# Shaping a nanobody against a DUF721 domain

A lysine on one of the target's helices is the landmark of this site: in the starting design, the nanobody's CDR3 loop folds around it and meets it with backbone hydrogen bonds. The target is a DUF721 domain-containing protein from unclassified Ignavibacteriota. All structures here are predicted, and every outcome is computed from their interfaces rather than measured.

Target sequence: MALDREPQDINSLFDSMPNKFNLAEKRIIVDLRNNIKEIISESFSKSVVIYDLKNGKLILKVSNPVWKTEIQLRKEQIVEKFNAYLGANIIKNIVLH

Starting nanobody: QVQLVESGGGSVQPGESLRLSCQASGRLSALVSVAWYRQAPGKQRELVARIGPRRITEYGDSAWGRFTISRDNTRNTVYLQMTSLNVEDTAVYYCNGQSLSNSIYEGPQNYWGRGTQVTVSS

Predicted structure:
């Protein structure tokens, strides 16, 4: 299924929302959950759950305190990895739960 | 290793169209993200369009409504279809590809082409 479609009015999308993409957040979350090992290592993926994505805020649940710290230190880099995987700057920030 | 080569640039009049191509020498499927950037004289390089393997796209402010990015992994090529061109679109257009390792200690790896000139003038 194509995840990107030209909206009926791209001008309206850009003017009314800084988000430049017309994507369902549910589909993005499912895609990330299914492919998290390709974005972060398998060992990290065992302790990391994609909890939610709202308004560019990716919410992760991290059960391992050491790895929570590692992710916190590298938030900006990990945002770049997720966005490279997605092919768009959808994620603006990571929040650790 | 991936090498990226842009083509399709040239001189056109305002209102005309161009299609840029970015061909990968390695497997395009090794890249998770491919983008077009442009740089006009005296300006900073800016994002024009980006596409991932699941065809999620992002467009820069200057491109919306006029440009379309597409990806053909079979031909190892990413395209930028540009329409309704105006003089402000004059720039060198660069193809960028990103690959990922699965290590949180490494960010995306970036590959850049040499660029192709687009000139829009009367």
């Amino acid at each position: 299924m194509a995840l990107d479609r030209e909206p009926q009015d791209i001008n309206s999308l850009f003017d009314s929302m800084p988000n430049k993409f017309n994507l369902a957040e549910k589909r993005i979350i499912v895609d990330l959950r299914n492919n998290i090992k390709e974005i972060i290592s398998e060992s990290f993926s065992k302790s990391v759950v994609i909890y939610d994505l709202k308004n560019g805020k990716l919410i992760l649940k991290v059960s391992n305190p050491v790895w929570k710290t590692e992710i916190q230190l590298r938030k900006e880099q990990i945002v770049e990895k997720f966005n490279a995987y997605l092919g768009a700057n959808i994620i603006k920030n990571i929040v650790l739960h | 290793q991936v090498q990226l080569v842009e083509s399709g640039g040239g001189s056109v009049q305002p209102g005309e169209s161009l299609r840029l191509s970015c061909q990968a020498s390695g497997r395009l499927s090794a890249l998770v993200s491919v983008a077009w950037y442009r740089q006009a004289p005296g300006k900073q390089r800016e994002l024009v369009a980006r596409i991932g393997p699941r065809r999620i796209t992002e467009y820069g402010d200057s491109a919306w409504g006029r440009f379309t990015i597409s990806r053909d992994n079979t031909r190892n090529t990413v395209y930028l279809q540009m329409t309704s061109l105006n003089v402000e679109d004059t720039a060198v257009y660069y193809c960028n590809g990103q690959s990922l390792s699965n290590s949180i200690y490494e960010g995306p790896q970036n590959y850049w082409g040499r660029g192709t000139q687009v000139t829009v003038s009367s």

Numbering runs sequentially along each chain, with no antibody scheme, which makes that lysine the target's Lys81. Mutations are always in the nanobody, and each variant is built on and compared with the best design so far.

## Arg50→Met, Arg55→Gly and Tyr59→Met

In CDR2, Arg50 lies against the target's Gly87 and hydrogen-bonds to Asn89, Arg55 has no stable contact, and Tyr59 grazes the target's Lys20. What happens when all three change?

The variant scores far below the start, with no reliable placement on the target. Methionine cannot replace arginine's hydrogen bonding, a possible cause, though the mutations are not separated here.

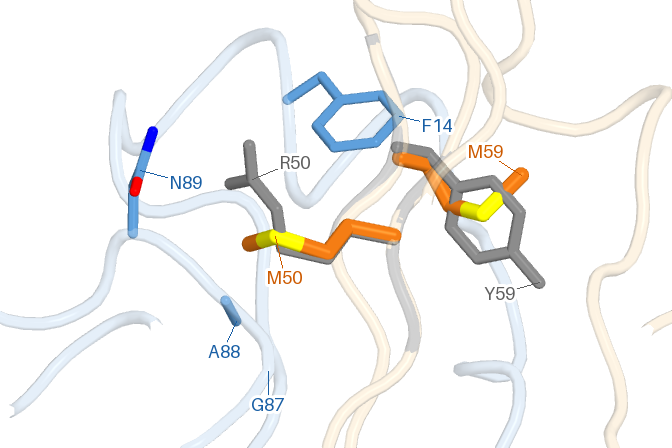
Arg50→Met and Tyr59→Met overlaid on the earlier pose near Gly87 and Asn89, with old side chains gray, new ones orange and target residues blue. Only one of the repeated predictions is pictured each time, with dashes for its possible hydrogen bonds; only those that persist from model to model count as bonds in the text.

## Tyr105→His and Gly107→Ser

CDR3's Tyr105 rests on the target's Arg74, while Gly107 brushes Gln77 and Lys81. How do histidine and serine compare?

Predicted binding is about the same, and neither is kept. His105 hydrogen-bonds to the target's Arg74 and, through its backbone, to Gln77, which Ser107 also bonds. The nanobody's Ile104 loses its own bond to Gln77, so gains and losses may cancel.

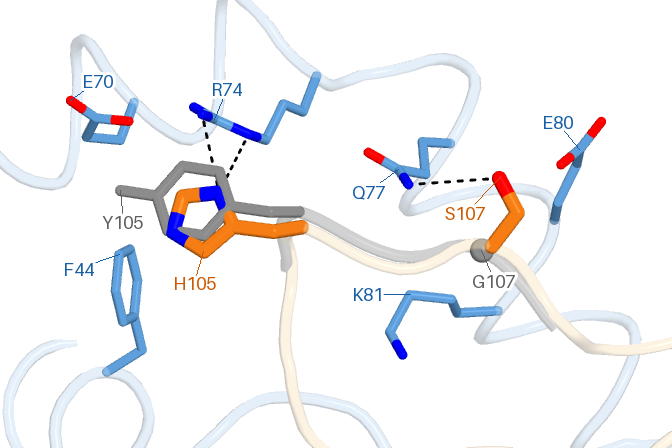
Tyr105→His and Gly107→Ser beside the target's Arg74, Gln77 and Lys81.

## Arg54→Gly

Arg54 in CDR2 packs against the target's Asp31 and forms a salt bridge with it. What does removing the side chain do?

The modelled interaction gets much weaker, and no dependable pose emerges. Glycine leaves nothing to rest on the target and may also loosen the loop.

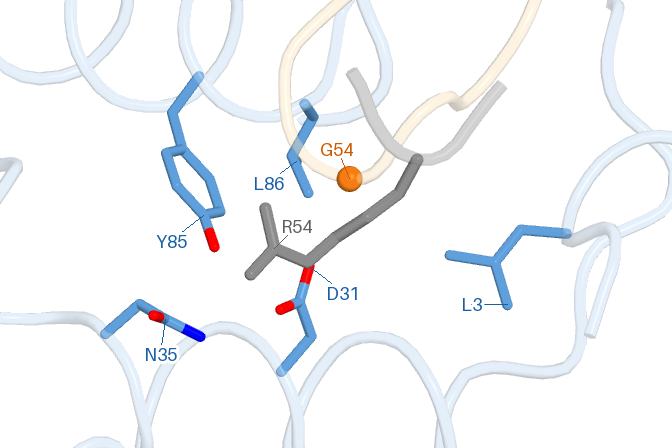
Arg54→Gly overlaid on the earlier pose near the target's Asp31, Tyr85 and Leu86.

## Leu100→Phe, Ser101→Leu and Tyr105→Met

Within CDR3, Leu100 leans on the target's Lys81 and Tyr85, Ser101 makes a backbone hydrogen bond to Lys81, and Tyr105 covers Arg74. How does a more hydrophobic set fare?

Predicted affinity decreases sharply, and the nanobody's position becomes uncertain. Added bulk might crowd the loop around the lysine, but no single mutation can be blamed.

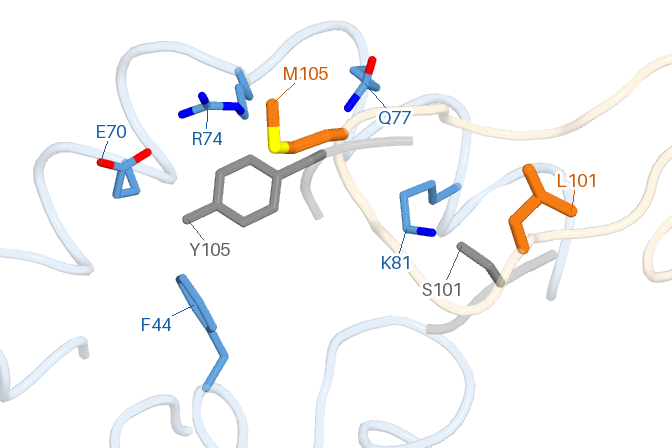
Ser101→Leu and Tyr105→Met overlaid on the earlier pose near the target's Arg74 and Lys81.

## Arg55→Gly

CDR2's Arg55 makes no lasting contact with the target. What does glycine do here on its own?

Predicted binding is stronger, and this becomes the best design so far. Gly55 makes no stable contact either, so contacts do not explain the gain; perhaps glycine eases the loop's turn. The first variant's trouble therefore probably came from position 50 or 59.

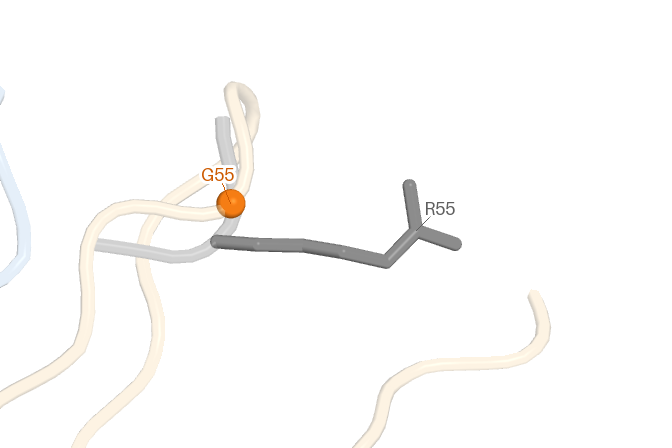
Arg55→Gly, with no target residue close enough to be drawn.

## Arg50→Tyr and Asn102→Leu

Arg50 sits against the target's Gly87. CDR3's Asn102 touches the target's Glu38 and Ser41, bonding to the latter backbone to backbone. What follows from tyrosine and leucine?

This variant scores far below the best design so far and yields no trustworthy complex. A rigid ring may fit poorly at 50, or leucine may suit its polar neighbours badly.

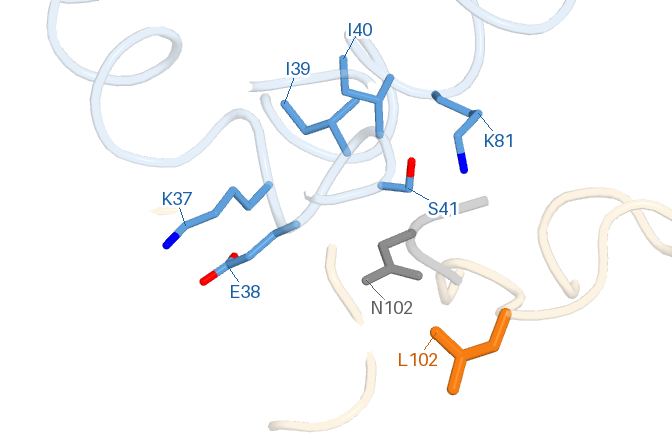
Asn102→Leu overlaid on the earlier pose near the target's Glu38 and Ser41.

## Arg50→Phe and Gly52→Ala

Beside Arg50 and its contact with the target's Gly87, CDR2's Gly52 just reaches Leu86 and Gly87. What do a ring and a methyl group bring?

The modelled interaction gets far weaker, with no settled pose. Arginine's loss is again a suspect, though even a methyl group could be too much where a glycine approaches the target.

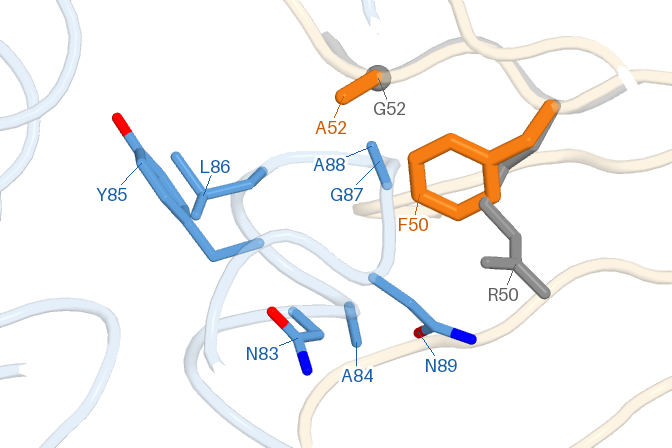
Arg50→Phe and Gly52→Ala overlaid on the earlier pose near the target's Leu86, Gly87 and Asn89.

## Ile56→Asn

CDR2's Ile56 nestles against the target's Leu23 and Leu86. How does a polar residue of similar size do?

Predicted affinity decreases steeply, and the nanobody cannot be placed reliably. This lone mutation suggests the patch needs a hydrophobic partner, since leucines offer an amide no hydrogen bonds from their side chains.

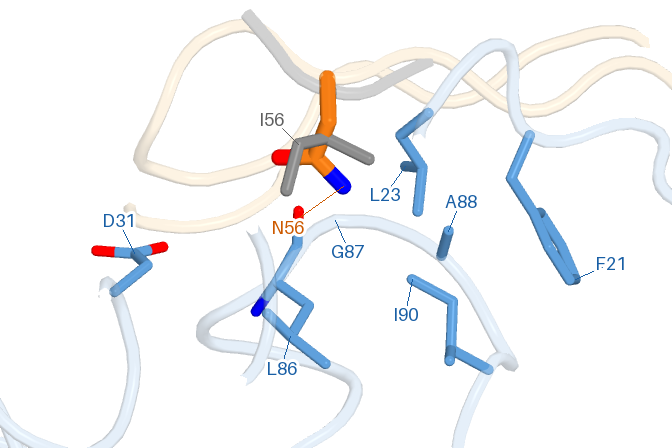
Ile56→Asn overlaid on the earlier pose near the target's Leu23, Leu86 and Ile90.

## Ala30→Ser and Pro53→Leu

Ala30 in CDR1 has no regular target contact, and Pro53 in CDR2 skims the target's Tyr85. Where do serine and leucine leave the design?

Predicted binding hardly changes, and the pair is set aside. Neither new residue holds a contact, which may explain the indifference, although some packing shifts elsewhere.

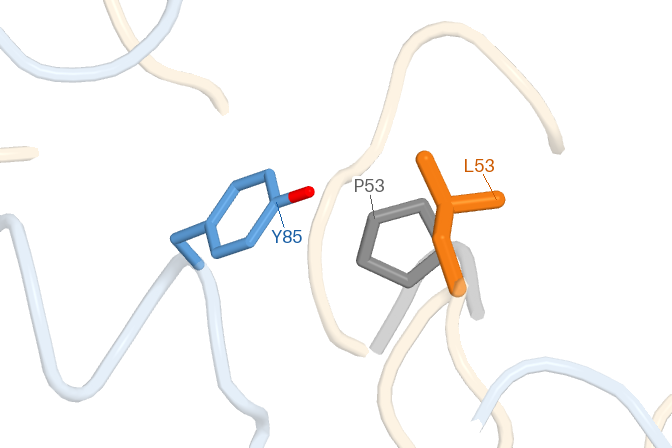
Pro53→Leu beside the target's Tyr85.

## Ser33→Val, Glu58→Pro and Ile104→Gln

CDR1's Ser33 grazes the target's Ala84 and Gly87. CDR2's Glu58 touches Phe21, Ala88 and Asn89, bonding to Asn89's backbone. Ile104 sits among the target's Ile40, Phe44, Arg74 and Ile78, with a backbone bond to Gln77. What does replacing all three do?

Predicted binding is much weaker, without a credible pose. Proline cannot reproduce glutamate's bond, and glutamine brings polarity into a largely hydrophobic pocket; either could be costly.

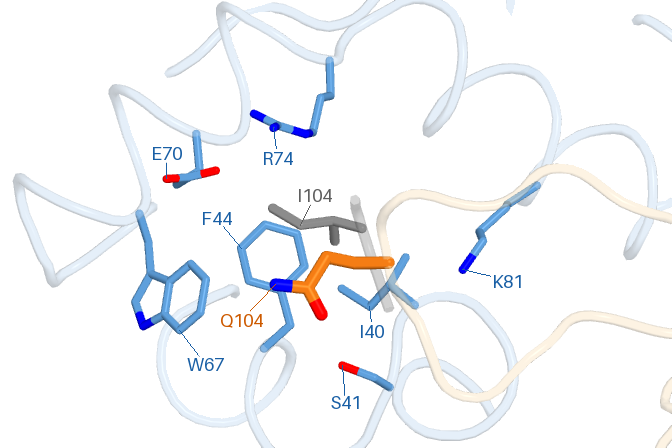
Ile104→Gln near the target's Ile40, Phe44 and Arg74.

## Ile104→Phe, Pro108→Val and Gln109→Arg

Ile104 occupies that same pocket, Pro108 lies over the target's Glu80, Lys81 and Ala84, and Gln109 has no stable contact. How does this reworked CDR3 compare?

Predicted affinity increases, and all three mutations are carried forward. The pose shifts: Phe104 packs against the target's Phe44, Glu70, Ile71, Arg74 and Ile78, and its backbone now bonds to Lys81. Val108 keeps proline's partners, while Arg109 stays unengaged. Fuller occupation of the pocket is a plausible reason, but phenylalanine's share is not isolated.

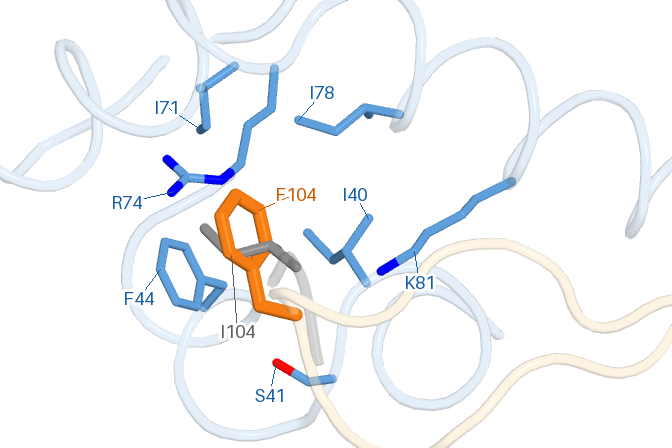
Ile104→Phe among the target's Phe44, Ile71, Arg74 and Ile78.

## Ser33→Tyr, Thr57→Tyr and Phe104→Asn

Ser33 rests on the target's Ala84, CDR2's Thr57 hydrogen-bonds to the backbone of the target's Gln8, and Phe104 fills the pocket by Phe44. What comes of two tyrosines and an asparagine?

The variant scores far below the best design so far, and its placement is unreliable. As with glutamine, an amide at 104 probably suits the pocket poorly, though the tyrosines may also crowd the interface.

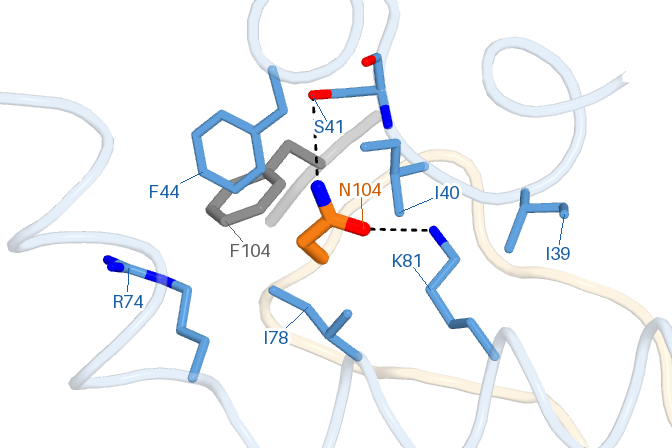
Phe104→Asn near the target's Ile40, Phe44 and Ile78.

## Gly52→Gln and Thr57→Trp

Gly52 lightly touches the target's Tyr85, Leu86 and Gly87, while Thr57 bonds to Gln8's backbone. How does CDR2 respond to larger residues?

The modelled interaction gets much weaker, leaving no convincing pose. Crowding would fit every enlargement tried at these positions, but none is tested alone.

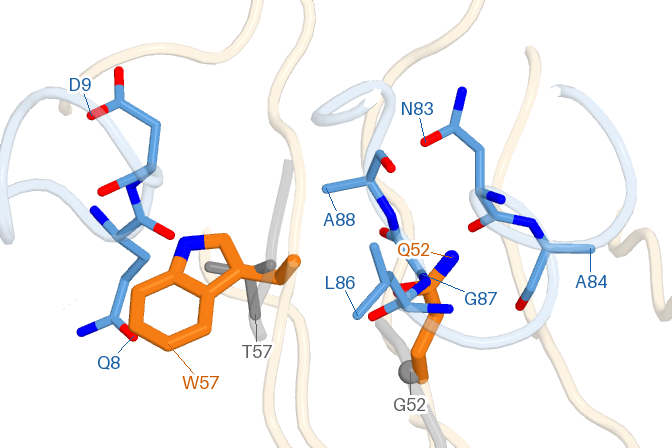
Gly52→Gln and Thr57→Trp overlaid on the earlier pose near the target's Gln8, Leu86 and Gly87.

## Glu106→Leu

CDR3's Glu106 bonds to the target's Lys81 through its backbone. What difference does the side chain make?

Predicted binding is weaker with leucine, so glutamate stays. The backbone bond survives, so contacts do not explain the loss. Glutamate's negative charge may complement the target's nearby Lys81 and Arg74.

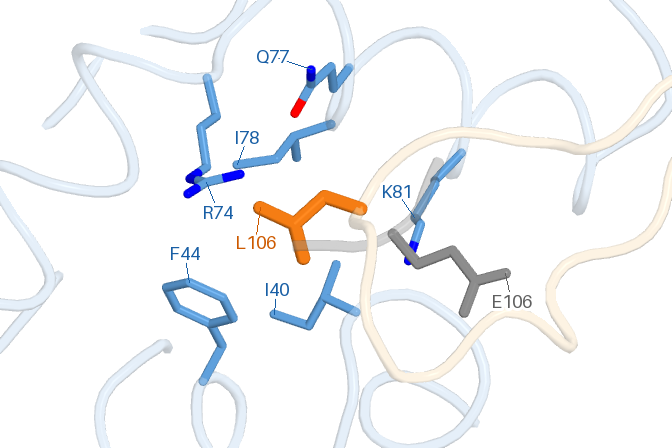
Glu106→Leu near the target's Arg74, Gln77 and Lys81.

## Pro53→Lys and Ser103→Asn

Pro53 now packs against the target's Tyr85, and CDR3's Ser103 makes a backbone bond to Lys81. What do lysine and asparagine do?

The modelled interaction gets stronger, giving a new best design so far. Lys53 forms a salt bridge with the target's Glu38, whereas Asn103 only grazes Lys81. The charge pair is the likelier contributor, consistent with uncharged leucine bringing no gain at 53, though the mutations arrive together.

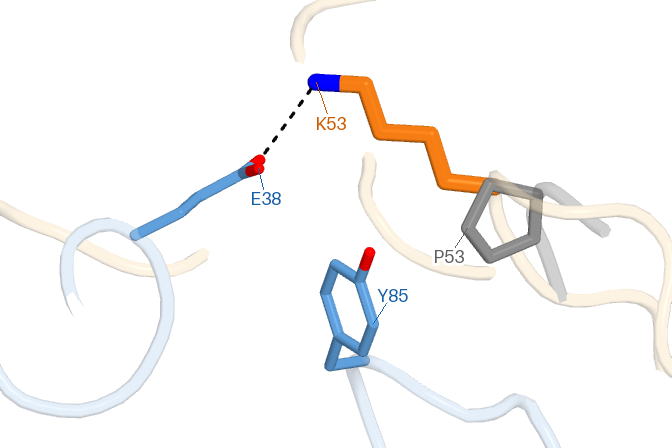
Pro53→Lys beside the target's Glu38 and Tyr85.

## Arg54→Val

Arg54 still forms its salt bridge with the target's Asp31. How does valine fare in its place?

Predicted affinity is essentially unchanged, and arginine is retained. Val54 packs against the target's Asp31 and Tyr85 and makes a backbone bond to Arg5, while the nanobody's Arg50 and Glu58 lose their bonds to Asn89. Set beside the earlier glycine result, this suggests that having a side chain matters more here than its charge.

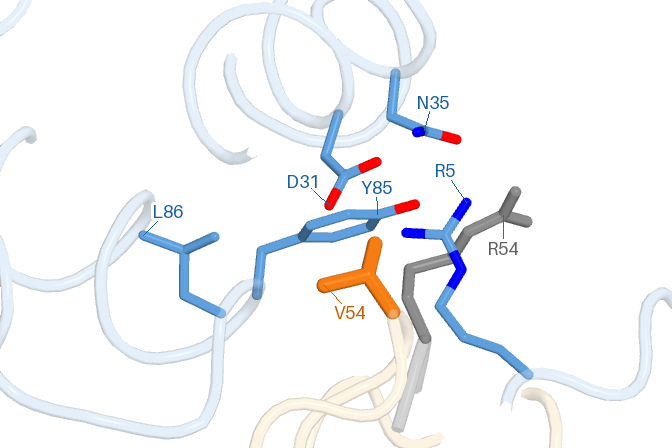
Arg54→Val near the target's Arg5, Asp31 and Tyr85.

## Tyr59→Arg

Tyr59 now has no persistent target contact. What does a positive charge do there?

The variant scores level with the best design so far and is not adopted. Arg59 forms a salt bridge with the target's Asp9, and the nanobody's Gly55 and Thr57 make backbone bonds with Gln8. These additions bring no clear gain, perhaps because the target's N-terminal stretch is flexible or exposed.

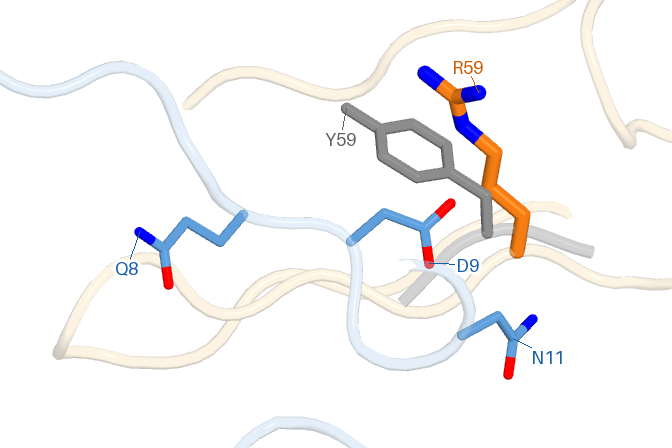
Tyr59→Arg near the target's Gln8 and Asp9.

## Asn102→Asp and Tyr105→Thr

Asn102 now only brushes the target's Ser41, while Tyr105 spans Phe44 and Arg74. What is the effect of aspartate and threonine?

Predicted affinity decreases, and both are dropped. Asp102 still brushes the target's Ser41, but Thr105 reaches only Arg74, which the neighbouring Phe104 no longer packs against. Losing the ring is a plausible cause, since histidine was tolerated, although aspartate's charge near the target's Glu42 could contribute.

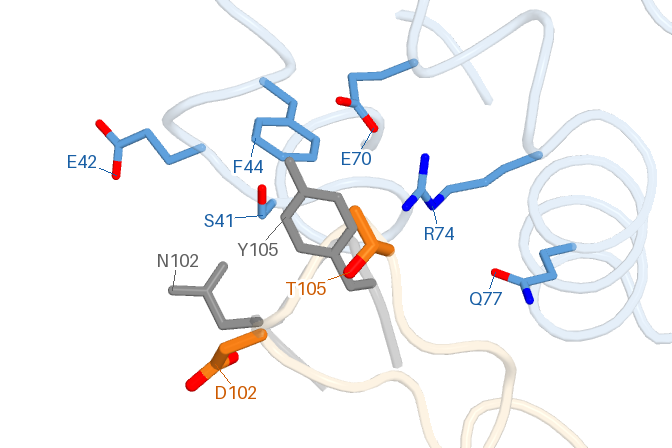
Asn102→Asp and Tyr105→Thr near the target's Ser41, Phe44 and Arg74.

## Arg50→Leu, Tyr105→Leu and Gly107→Arg

Arg50 meets the target's Gly87 and Asn89, Tyr105 covers Phe44 and Arg74, and Gly107 skims Gln77 and Lys81. How do two leucines and an arginine compare?

Predicted binding is far weaker, with no dependable pose. Arg50's hydrogen bonding and Tyr105's ring both go, and Arg107 might be repelled by the target's Lys81; their effects cannot be separated.

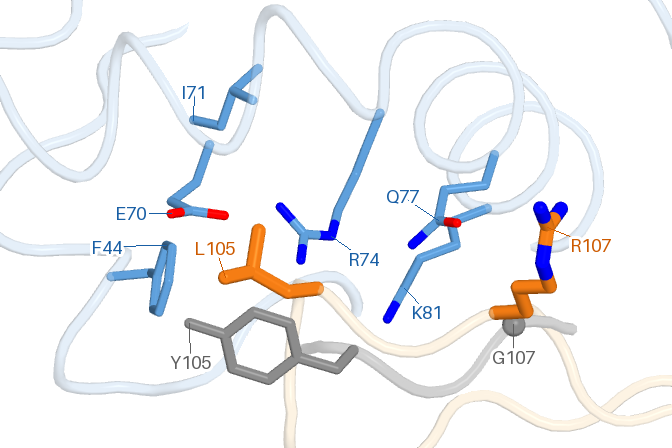
Tyr105→Leu and Gly107→Arg overlaid on the earlier pose near the target's Phe44, Arg74 and Lys81.

## The best design and what the target wants

The best design overall carries Pro53→Lys, Arg55→Gly, Ser103→Asn, Ile104→Phe, Pro108→Val and Gln109→Arg. Its predicted binding is much stronger than the start's, with moderate confidence in the modelled interface.

Final nanobody: QVQLVESGGGSVQPGESLRLSCQASGRLSALVSVAWYRQAPGKQRELVARIGKRGITEYGDSAWGRFTISRDNTRNTVYLQMTSLNVEDTAVYYCNGQSLSNNFYEGVRNYWGRGTQVTVSS

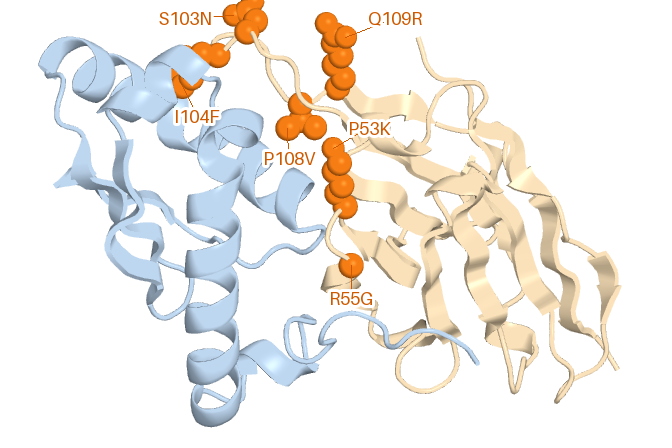
The final complex, with the target pale blue, the nanobody pale orange and side chains that differ from the start as orange spheres.

In CDR3, the predictions favor a large hydrophobic residue at 104 for the pocket formed by the target's Ile40, Phe44, Ile71, Arg74 and Ile78, with a ring at 105 over Phe44 and Arg74. The target's Lys81 takes backbone bonds from Phe104 and Glu106, and glutamate is preferred to leucine at 106. Leu100 and Val108 pack along the same helix, as does CDR1's Val32.

In CDR2, they favor a hydrophobic residue at 56 against the target's Leu86 and Ile90, glycine at 55, and probably lysine at 53 facing Glu38. Position 54 accepts arginine or valine beside the target's Asp31. Arg50 and Glu58, which bond to the target's Asn89, appear worth keeping, although neither is changed alone.

The clearest things to avoid are asparagine at 56 and glycine at 54. On evidence from combined mutations, the predictions also disfavor replacing Arg50, placing an amide at 104, removing the ring at 105 and adding bulk at 33, 52 or 57.